The target is a response regulator from a Chloroflexota bacterium.

Target sequence: MRVTRYSVPEILVVEDDAAIRGLVTEVLRDDGYDVSEAANGVEALRVLGSHKPDLIVLDLMMPVMDGWTFVEECRRHKCCNEVPIVVTSASHDLPNTAERLRSYGVRTCLAKPFDVDGLLALVERYAPSAPAA

Starting binder, a nanobody numbered sequentially along its chain: QVQLVESGGGLVQAGGSLRLSCTASGRTSGLVRMAWFRQAPGKEREFLATVRWALGITYYMDSVKGRFTISRDKGKNTVYLQMDSLKPEDTAVYYCTAEIVGSWLDVYWGQGTQVTVSS

Computed backbone of the complex, before any changes:
């Protein structure tokens, strides 16, 4: 029987609403990811100061430091270079939002409210759990 | 600790259909995904489709989307690949994988089943 062993991929979830953050974290952990959590951009920058996740799921609208400011600071400090970012937003102008943020490493945006299928599809696309052998 | 047994391969004429099965046995706690890959002679292994075990959510590569359908039966620990509208270029050995999460992410591979599509 052949087996290939990998590190478990880690996702940083940045979301100020504790119920939403908990739900997203639970869904991702049940799907086999390690999850680090941050309630705002300042906490997210602190996590990035200690290690790099494989993907960041980032809420744009947060208190303390919003997602826009976080992306700008993260790029300026080069602490999220090469880390894919998927943003979540209630904004219906998501294609323009994602395009404006691509220079900072944002891959795409997911509209709120979003379903589990949409979240997991983007996670698989940008942090696949099982690369080809 | 985990064994994968594929079945359902064979010879089929172009335009035909086949259904592949793969049953996982052994220590399957922590199973999070099962997937299908293929490898044609002289080519690199190609990912085709995956199904997330808990919720049954599927993902497909564009090359097979619309023709192939992945599904699972949790009660039988079995994943399926329904292959329709088969073409000679689908000729390959088809492999099943199972992803098990613990302290590590372990990917188990089956031995493969041959699919041959004649013109």
């Amino acid at each position: 029987m052949r087996v290939t062993r990998y590190s478990v991929p880690e996702i940083l979830v940045v979301e100020d609403d504790a119920a939403i953050r908990g739900l997203v974290t639970e869904v991702l952990r049940d799907d086999g990811y390690d999850v680090s959590e941050a309630a705002n951009g300042v906490e997210a920058l602190r996590v990035l100061g200690s290690h790099k996740p494989d993907l960041i799921v980032l809420d744009l609208m947060m208190p303390v430091m919003d997602g826009w400011t976080f992306v700008e600071e993260c790029r300026r400090h080069k602490c999220c270079n090469e880390v894919p970012i998927v943003v979540t937003s209630a904004s219906h102008d998501l294609p323009n939002t994602a395009e404006r943020l691509r220079s900072y490493g944002v891959r795409t945006c997911l509209a709120k409210p979003f379903d589990v299928d949409g979240l997991l599809a983007l996670v698989e696309r940008y942090a696949p759990s099982a690369p080809a052998a | 600790q985990v064994q994968l047994v594929e079945s359902g391969g064979g010879l089929v004429q172009a335009g035909g259909s086949l259904r592949l099965s793969c049953t996982a046995s052994g220590r399957t706690s922590g199973l999070v995904r099962m997937a299908w890959f293929r490898q044609a002679p002289g080519k690199e292994r190609e990912f085709l489709a995956t199904v997330r075990w808990a919720l049954g959510i599927t993902y497909y590569m564009d090359s097979v989307k619309g023709r192939f359908t992945i599904s699972r039966d949790k009660g039988k620990n079995t994943v399926y690949l329904q292959m329709d509208s088969l073409k000679p270029e689908d000729t390959a050995v088809y492999y099943c994988t199972a992803e098990i999460v613990g302290s590590w992410l372990d990917v188990y591979w089956g031995q493969g089943t041959q699919v041959t599509v004649s013109s």

All structures and binding outcomes described here are computed predictions, not measurements.

Q: Is R52->I, in the binder's CDR2, likely to make it stickier toward the target?

A: No, it is predicted to be far less sticky. R52 forms salt bridges with target D31 and E124, lies against D31 and L120, and hydrogen-bonds to the L120 backbone. Isoleucine has no charge or side-chain donor, and the variant has no reliable modelled placement. In this setting, the arginine's polar contacts probably help anchor the binder. The starting design remains the running best.

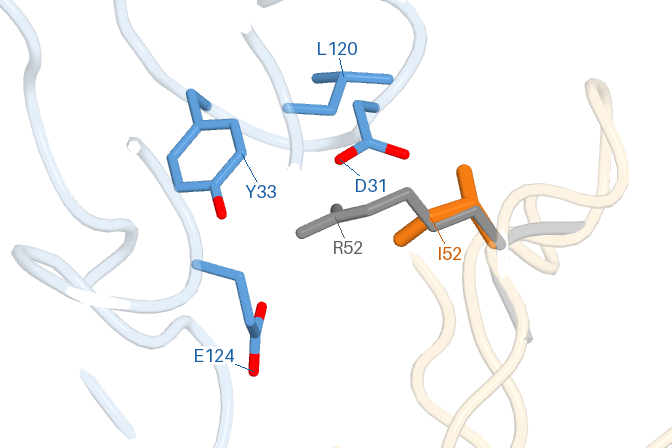
R52->I overlaid on the earlier pose near target D31, L120 and E124, with the old side chain gray, the new one orange and target residues blue. These views use one predicted model apiece and draw its polar contacts as dashes; only those that persist from model to model count as bonds in the text.

Q: Is the R33->K variant, in CDR1, predicted to strengthen or weaken binding?

A: It is predicted to strengthen it. R33 pairs with target D31 and hydrogen-bonds to the D31 backbone and to S129, whereas K33 forms a salt bridge with target E124. Elsewhere, binder W104 gains contact with target A132, while binder E99 and L105 lose theirs with S129. Moving the positive charge toward E124 may suit this acidic patch better. The K33 design becomes the running best.

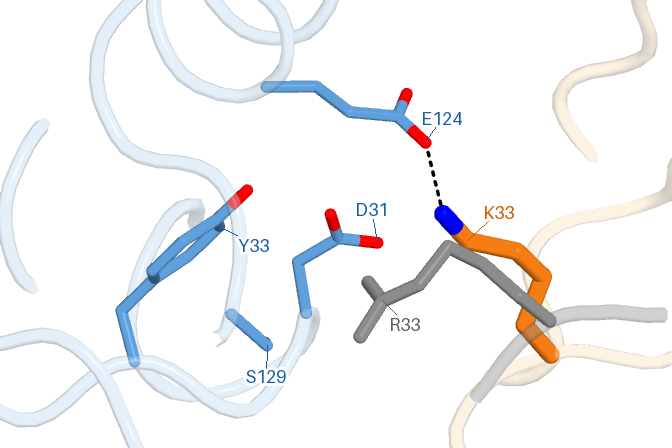
R33->K beside target D31, E124 and S129.

Q: How should L105->I, in CDR3, be ranked against the running best?

A: Below it in predicted binding. L105 makes a backbone-to-backbone hydrogen bond with target Y6 and rests against that residue. Isoleucine, which branches closer to the backbone, keeps both interactions and also touches target S7 and V8, so the contacts do not explain the decline. L105 stays.

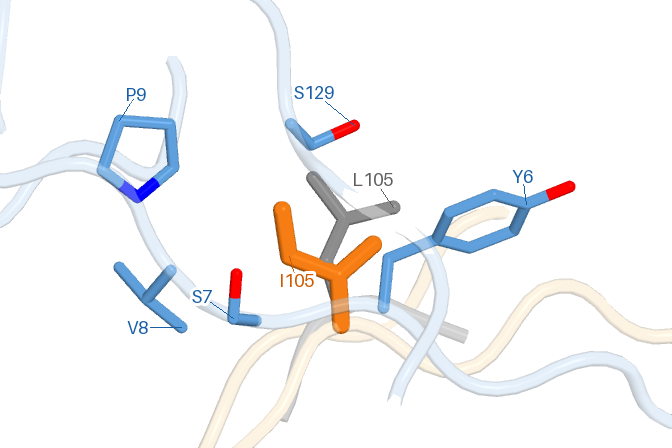
L105->I alongside target Y6, S7 and V8.

Q: What does V101->Y, in CDR3, do to the binder's predicted affinity?

A: It lowers it sharply. The small valine sits against G32 in a target loop, where the lack of a side chain allows a close approach. With tyrosine, no dependable complex emerges. A rigid aromatic ring may be hard to fit against that backbone, and the change is dropped.

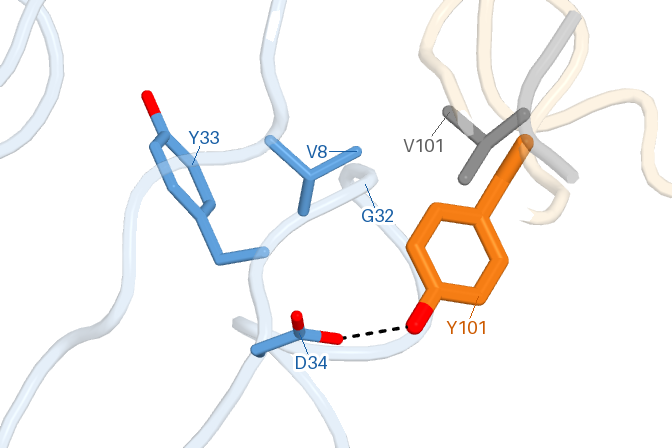
V101->Y near target V8, G32 and D34.

Q: Is complex formation favoured or disfavoured by W104->E, in CDR3?

A: It is strongly disfavoured in the prediction. W104 lies against target R5, S7 and A132. Glutamate could in principle pair with R5, yet the variant cannot be placed on the target with confidence. This suggests that the broad surface of tryptophan matters more here than a complementary charge, and W104 is kept.

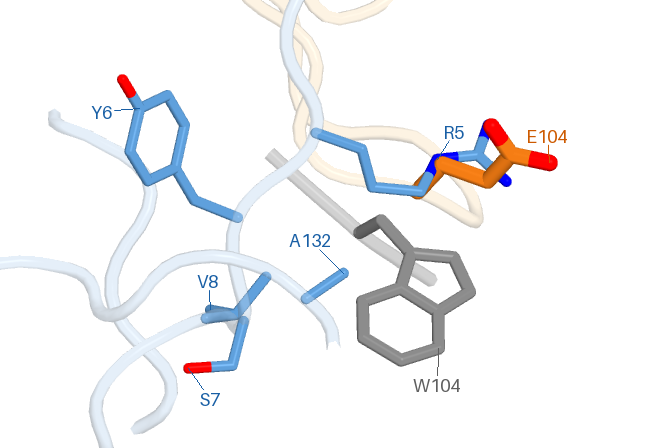
W104->E overlaid on the earlier pose, with target R5, S7 and A132.

Q: Is L105->K likely to make the binder stickier?

A: No, it is expected to be much less sticky. Leucine offers a nonpolar surface to target Y6 while their backbones pair, and with lysine the binding arrangement becomes uncertain. A plausible reason is the cost of drawing a charged group out of water into a largely nonpolar contact. The running best is unchanged.

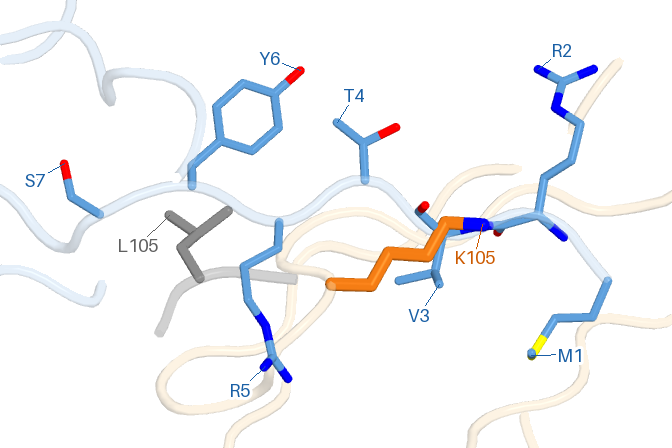
L105->K overlaid on the earlier pose, along target residues M1 to S7.

Q: Is V32->L, in CDR1, predicted to strengthen or weaken binding?

A: It is predicted to weaken it greatly. Binder V32 rests on target D31, at the edge of a helix. Leucine is also nonpolar but reaches farther, and it yields no trustworthy pose. Space here may be too tight for a longer side chain, so valine stays.

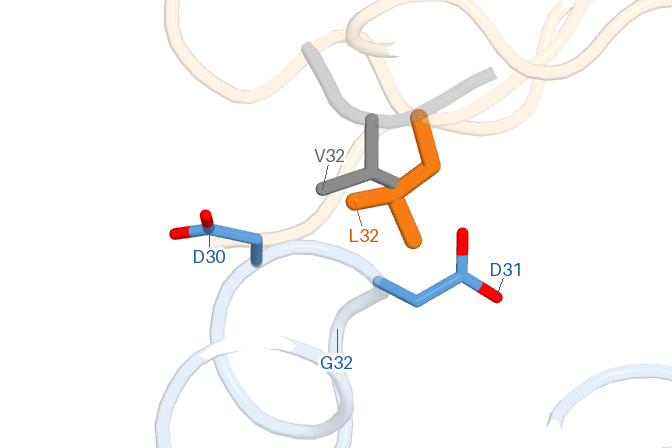
V32->L beside target D30, D31 and G32.

Q: Where should V32->H/I57->F/V107->I, with a change in each CDR, stand against the running best?

A: Far below it in modelled binding. Beforehand, binder V32 touches target D31, I57 touches target D117, and V107 leans on target Y6 while pairing with the T4 backbone. All the replacements are larger, and their contacts cannot be assigned reliably. Crowding is possible, but no single change can be blamed, and none is carried forward.

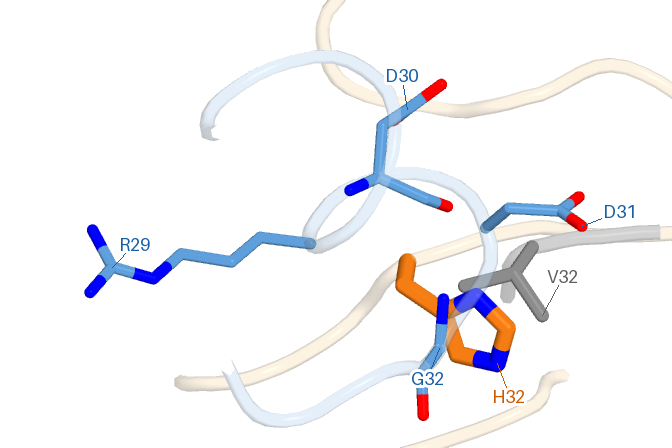
V32->H near target D30, D31 and G32.

Q: What does V101->R/G102->T/D106->E, all in CDR3, do to affinity?

A: It lowers predicted affinity steeply. In the running best, V101 meets target G32, G102 grazes target V8, and D106 touches target V3 and forms a salt bridge with R5. The variant finds no convincing placement. Glutamate keeps the charge but lengthens its reach, threonine restricts a flexible backbone, and arginine adds bulk and charge. Any of these could matter, and all are discarded.

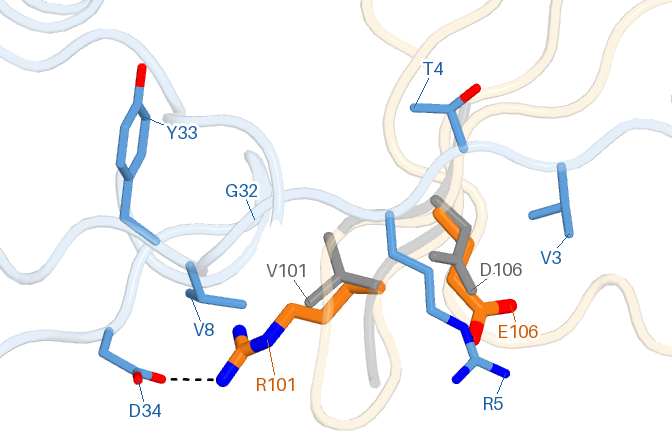
V101->R and D106->E with target V3, R5, G32 and D34.

Q: Does V32->L/K33->R/S103->P, spanning CDR1 and CDR3, favour or disfavour the complex?

A: It is predicted to disfavour it heavily. Binder V32 contacts target D31, K33 pairs with target E124, and S103 only brushes target V8. After the changes, the pose is too uncertain to read. V32->L is already very damaging alone and could account for this result, so we learn little about proline's stiffening of the loop. The running best stands.

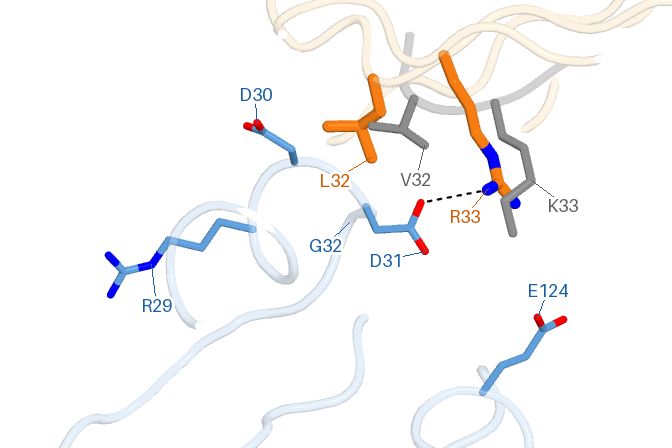
V32->L and K33->R with target D31, G32 and E124.

Q: Is R52->S/G102->F/L105->F likely to make the binder stickier?

A: No, the prediction is a far less sticky binder. Serine cannot reproduce the salt bridges from R52 to target D31 and E124. Meanwhile, large rings replace G102, which skims target V8, and L105, which sits on target Y6. No clear bound arrangement results. Lost charge pairing and crowding in CDR3 are both plausible causes, and the set is dropped.

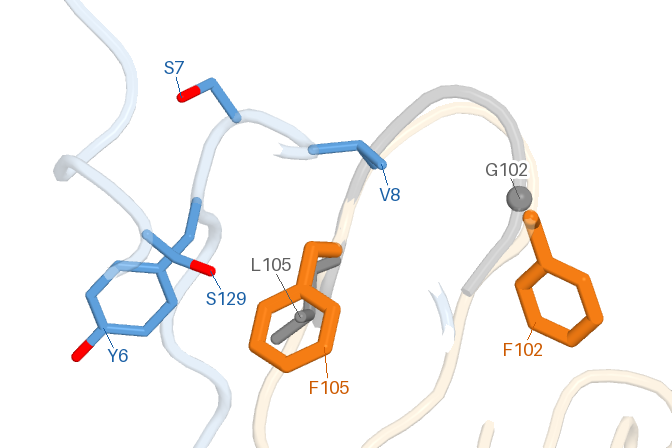
L105->F and G102->F overlaid on the earlier pose, near target Y6, S7 and V8.

Q: Is W104->L predicted to strengthen or weaken binding?

A: It is predicted to weaken it severely. With leucine replacing the ring system that meets target R5, S7 and A132, the binder has no well-defined position. Since glutamate and leucine both fare badly, nonpolar character alone seems insufficient, and the size or flat aromatic face of tryptophan probably counts. W104 stays.

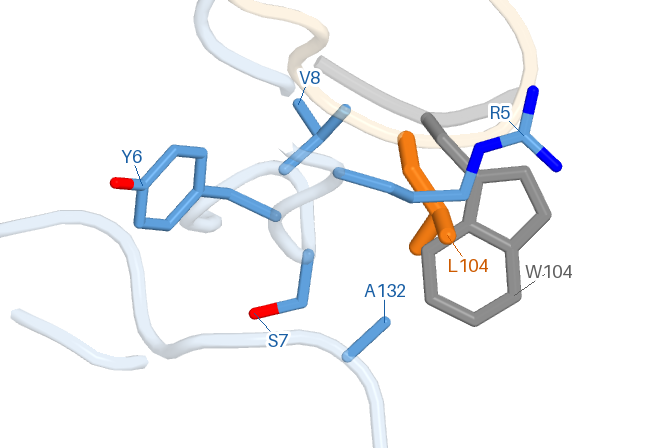
W104->L overlaid on the earlier pose, with target R5, S7 and A132.

Q: How should K33->R/E99->L/S103->R, in CDR1 and CDR3, be ranked against the running best?

A: Below it in computed binding. R33 keeps the salt bridge with target E124 and adds another with D31. Binder position 99 has no steady target contact before or after, and R103, like serine, only grazes target V8. Binder V32 gains contact with target G32, while W104 loses target A132. The decline agrees with the earlier preference for lysine at 33, but the contacts do not identify its cause. These changes are not kept.

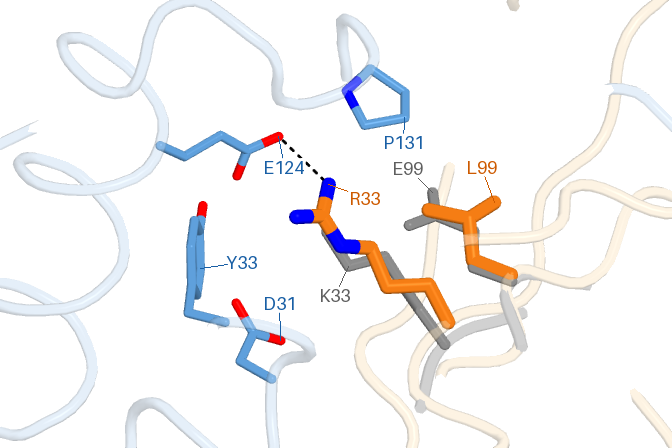
K33->R and E99->L near target D31, Y33 and E124.

Q: What does V101->I do to the binder's expected affinity?

A: It lowers it by a wide margin. Isoleucine adds just one carbon to the valine that rests on target G32, yet the complex can no longer be modelled with confidence. Together with the tyrosine result, this suggests little room for branched or rigid bulk close to the binder's backbone. The running best is retained.

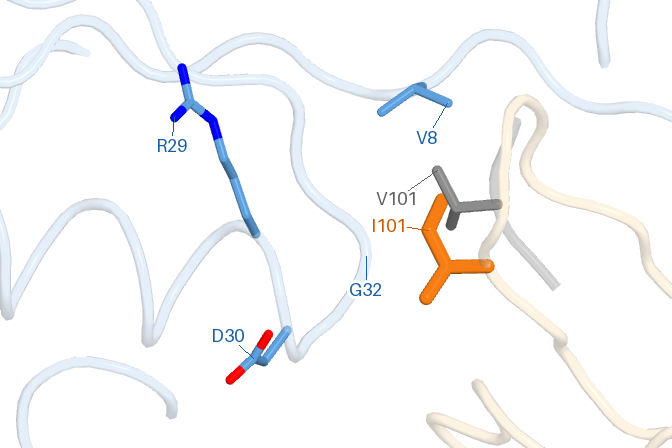
V101->I near target V8, D30 and G32.

Q: Is complex formation favoured or disfavoured by V101->K?

A: It is predicted to be favoured. Lysine keeps valine's contact with target G32, adds packing against V8 and forms a salt bridge with D34. Binder V32 also gains contact with target G32. A slender, flexible chain apparently fits where tyrosine and isoleucine do not, and carries its charge out to the acid. Arginine appears here only alongside other changes, so its poor result is no clean test of charge. K101 joins K33 in the running best.

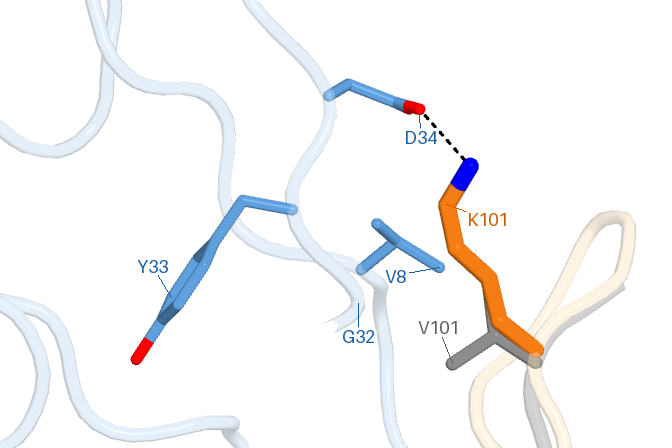
V101->K with target V8, G32 and D34.

Q: Is L55->I, in CDR2, likely to make the binder stickier?

A: No, it is predicted to be less sticky. L55 makes only glancing contact with target V116, and I55 lightly brushes V116 and L120 on the same target helix. Such marginal contacts offer no clear explanation for the loss. The running best keeps L55.

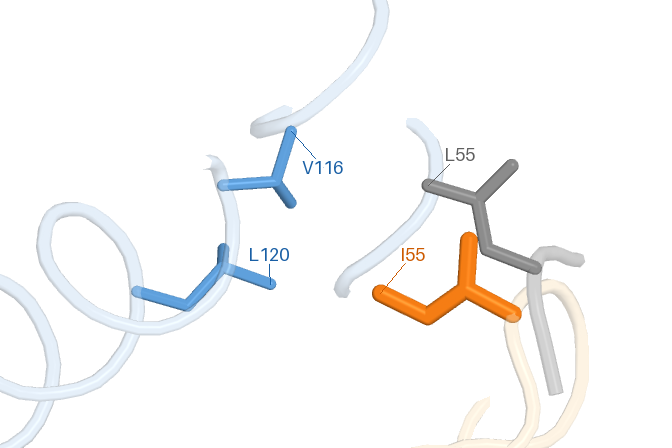
L55->I near target V116 and L120.

Q: Is R52->I/L55->I/L105->I predicted to strengthen or weaken binding?

A: It is predicted to strengthen it, although each change is unfavourable when tried alone. Position 52 gives up its salt bridges with target D31 and E124 and its contact with L120, and now lies against D30 and D31. Position 55 moves from the fringe of target V116 onto D30. I105 keeps the backbone bond and packing with target Y6 and adds V8.

Elsewhere, binder K33 gains a salt bridge with target D31 and a hydrogen bond to its backbone, framework F47 meets target E124, and binder A54 loses target D30. CDR2 seems to settle differently, with K33 taking over the pairing with D31. The changes may depend on one another, or on K101, which is absent from the single-change designs at 52 and 105. All three are carried forward.

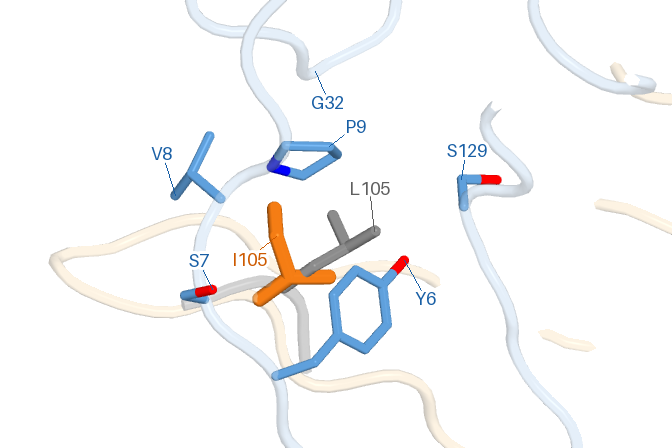
L105->I alongside target Y6, S7 and V8.

The best design overall carries R33->K/R52->I/L55->I/V101->K/L105->I. It is predicted to bind far better than the start, with moderate confidence in its modelled interface.

Final sequence: QVQLVESGGGLVQAGGSLRLSCTASGRTSGLVKMAWFRQAPGKEREFLATVIWAIGITYYMDSVKGRFTISRDKGKNTVYLQMDSLKPEDTAVYYCTAEIKGSWIDVYWGQGTQVTVSS

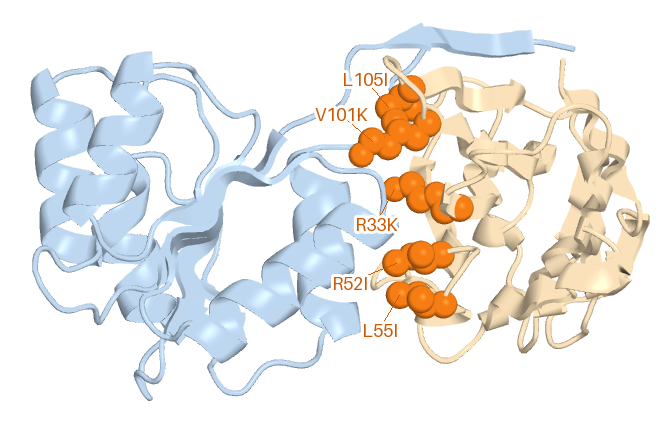
The whole final complex, with the target pale blue, the binder pale orange and the side chains that differ from the start as orange spheres.

What, then, does this target want from a binder? The predictions favour an extended stretch of CDR3 and adjoining framework laid along the target's N-terminal strand, with binder I105, V107 and W109 making backbone hydrogen bonds to target Y6, T4 and R2. They favour a broad aromatic side chain at binder position 104, over target R5 to S7, and an aliphatic one at 105. Binder D106 pairs with target R5, though its contribution is never tested alone.

At the target's acidic patch, the predictions favour well-placed lysines, with binder K33 reaching D31 and E124 and binder K101 reaching past G32 to D34. A small valine suits binder position 32. Position 52 can supply salt bridges as arginine, or pack against target D30 and D31 as isoleucine in the company of binder I55, K101 and I105.

The predictions argue against leucine at binder position 32, tyrosine or isoleucine at 101, glutamate or leucine at 104, and lysine at 105. They also discourage introducing the isoleucines at 52, 55 and 105 singly, because the predicted value of these side chains depends on the rest of the interface.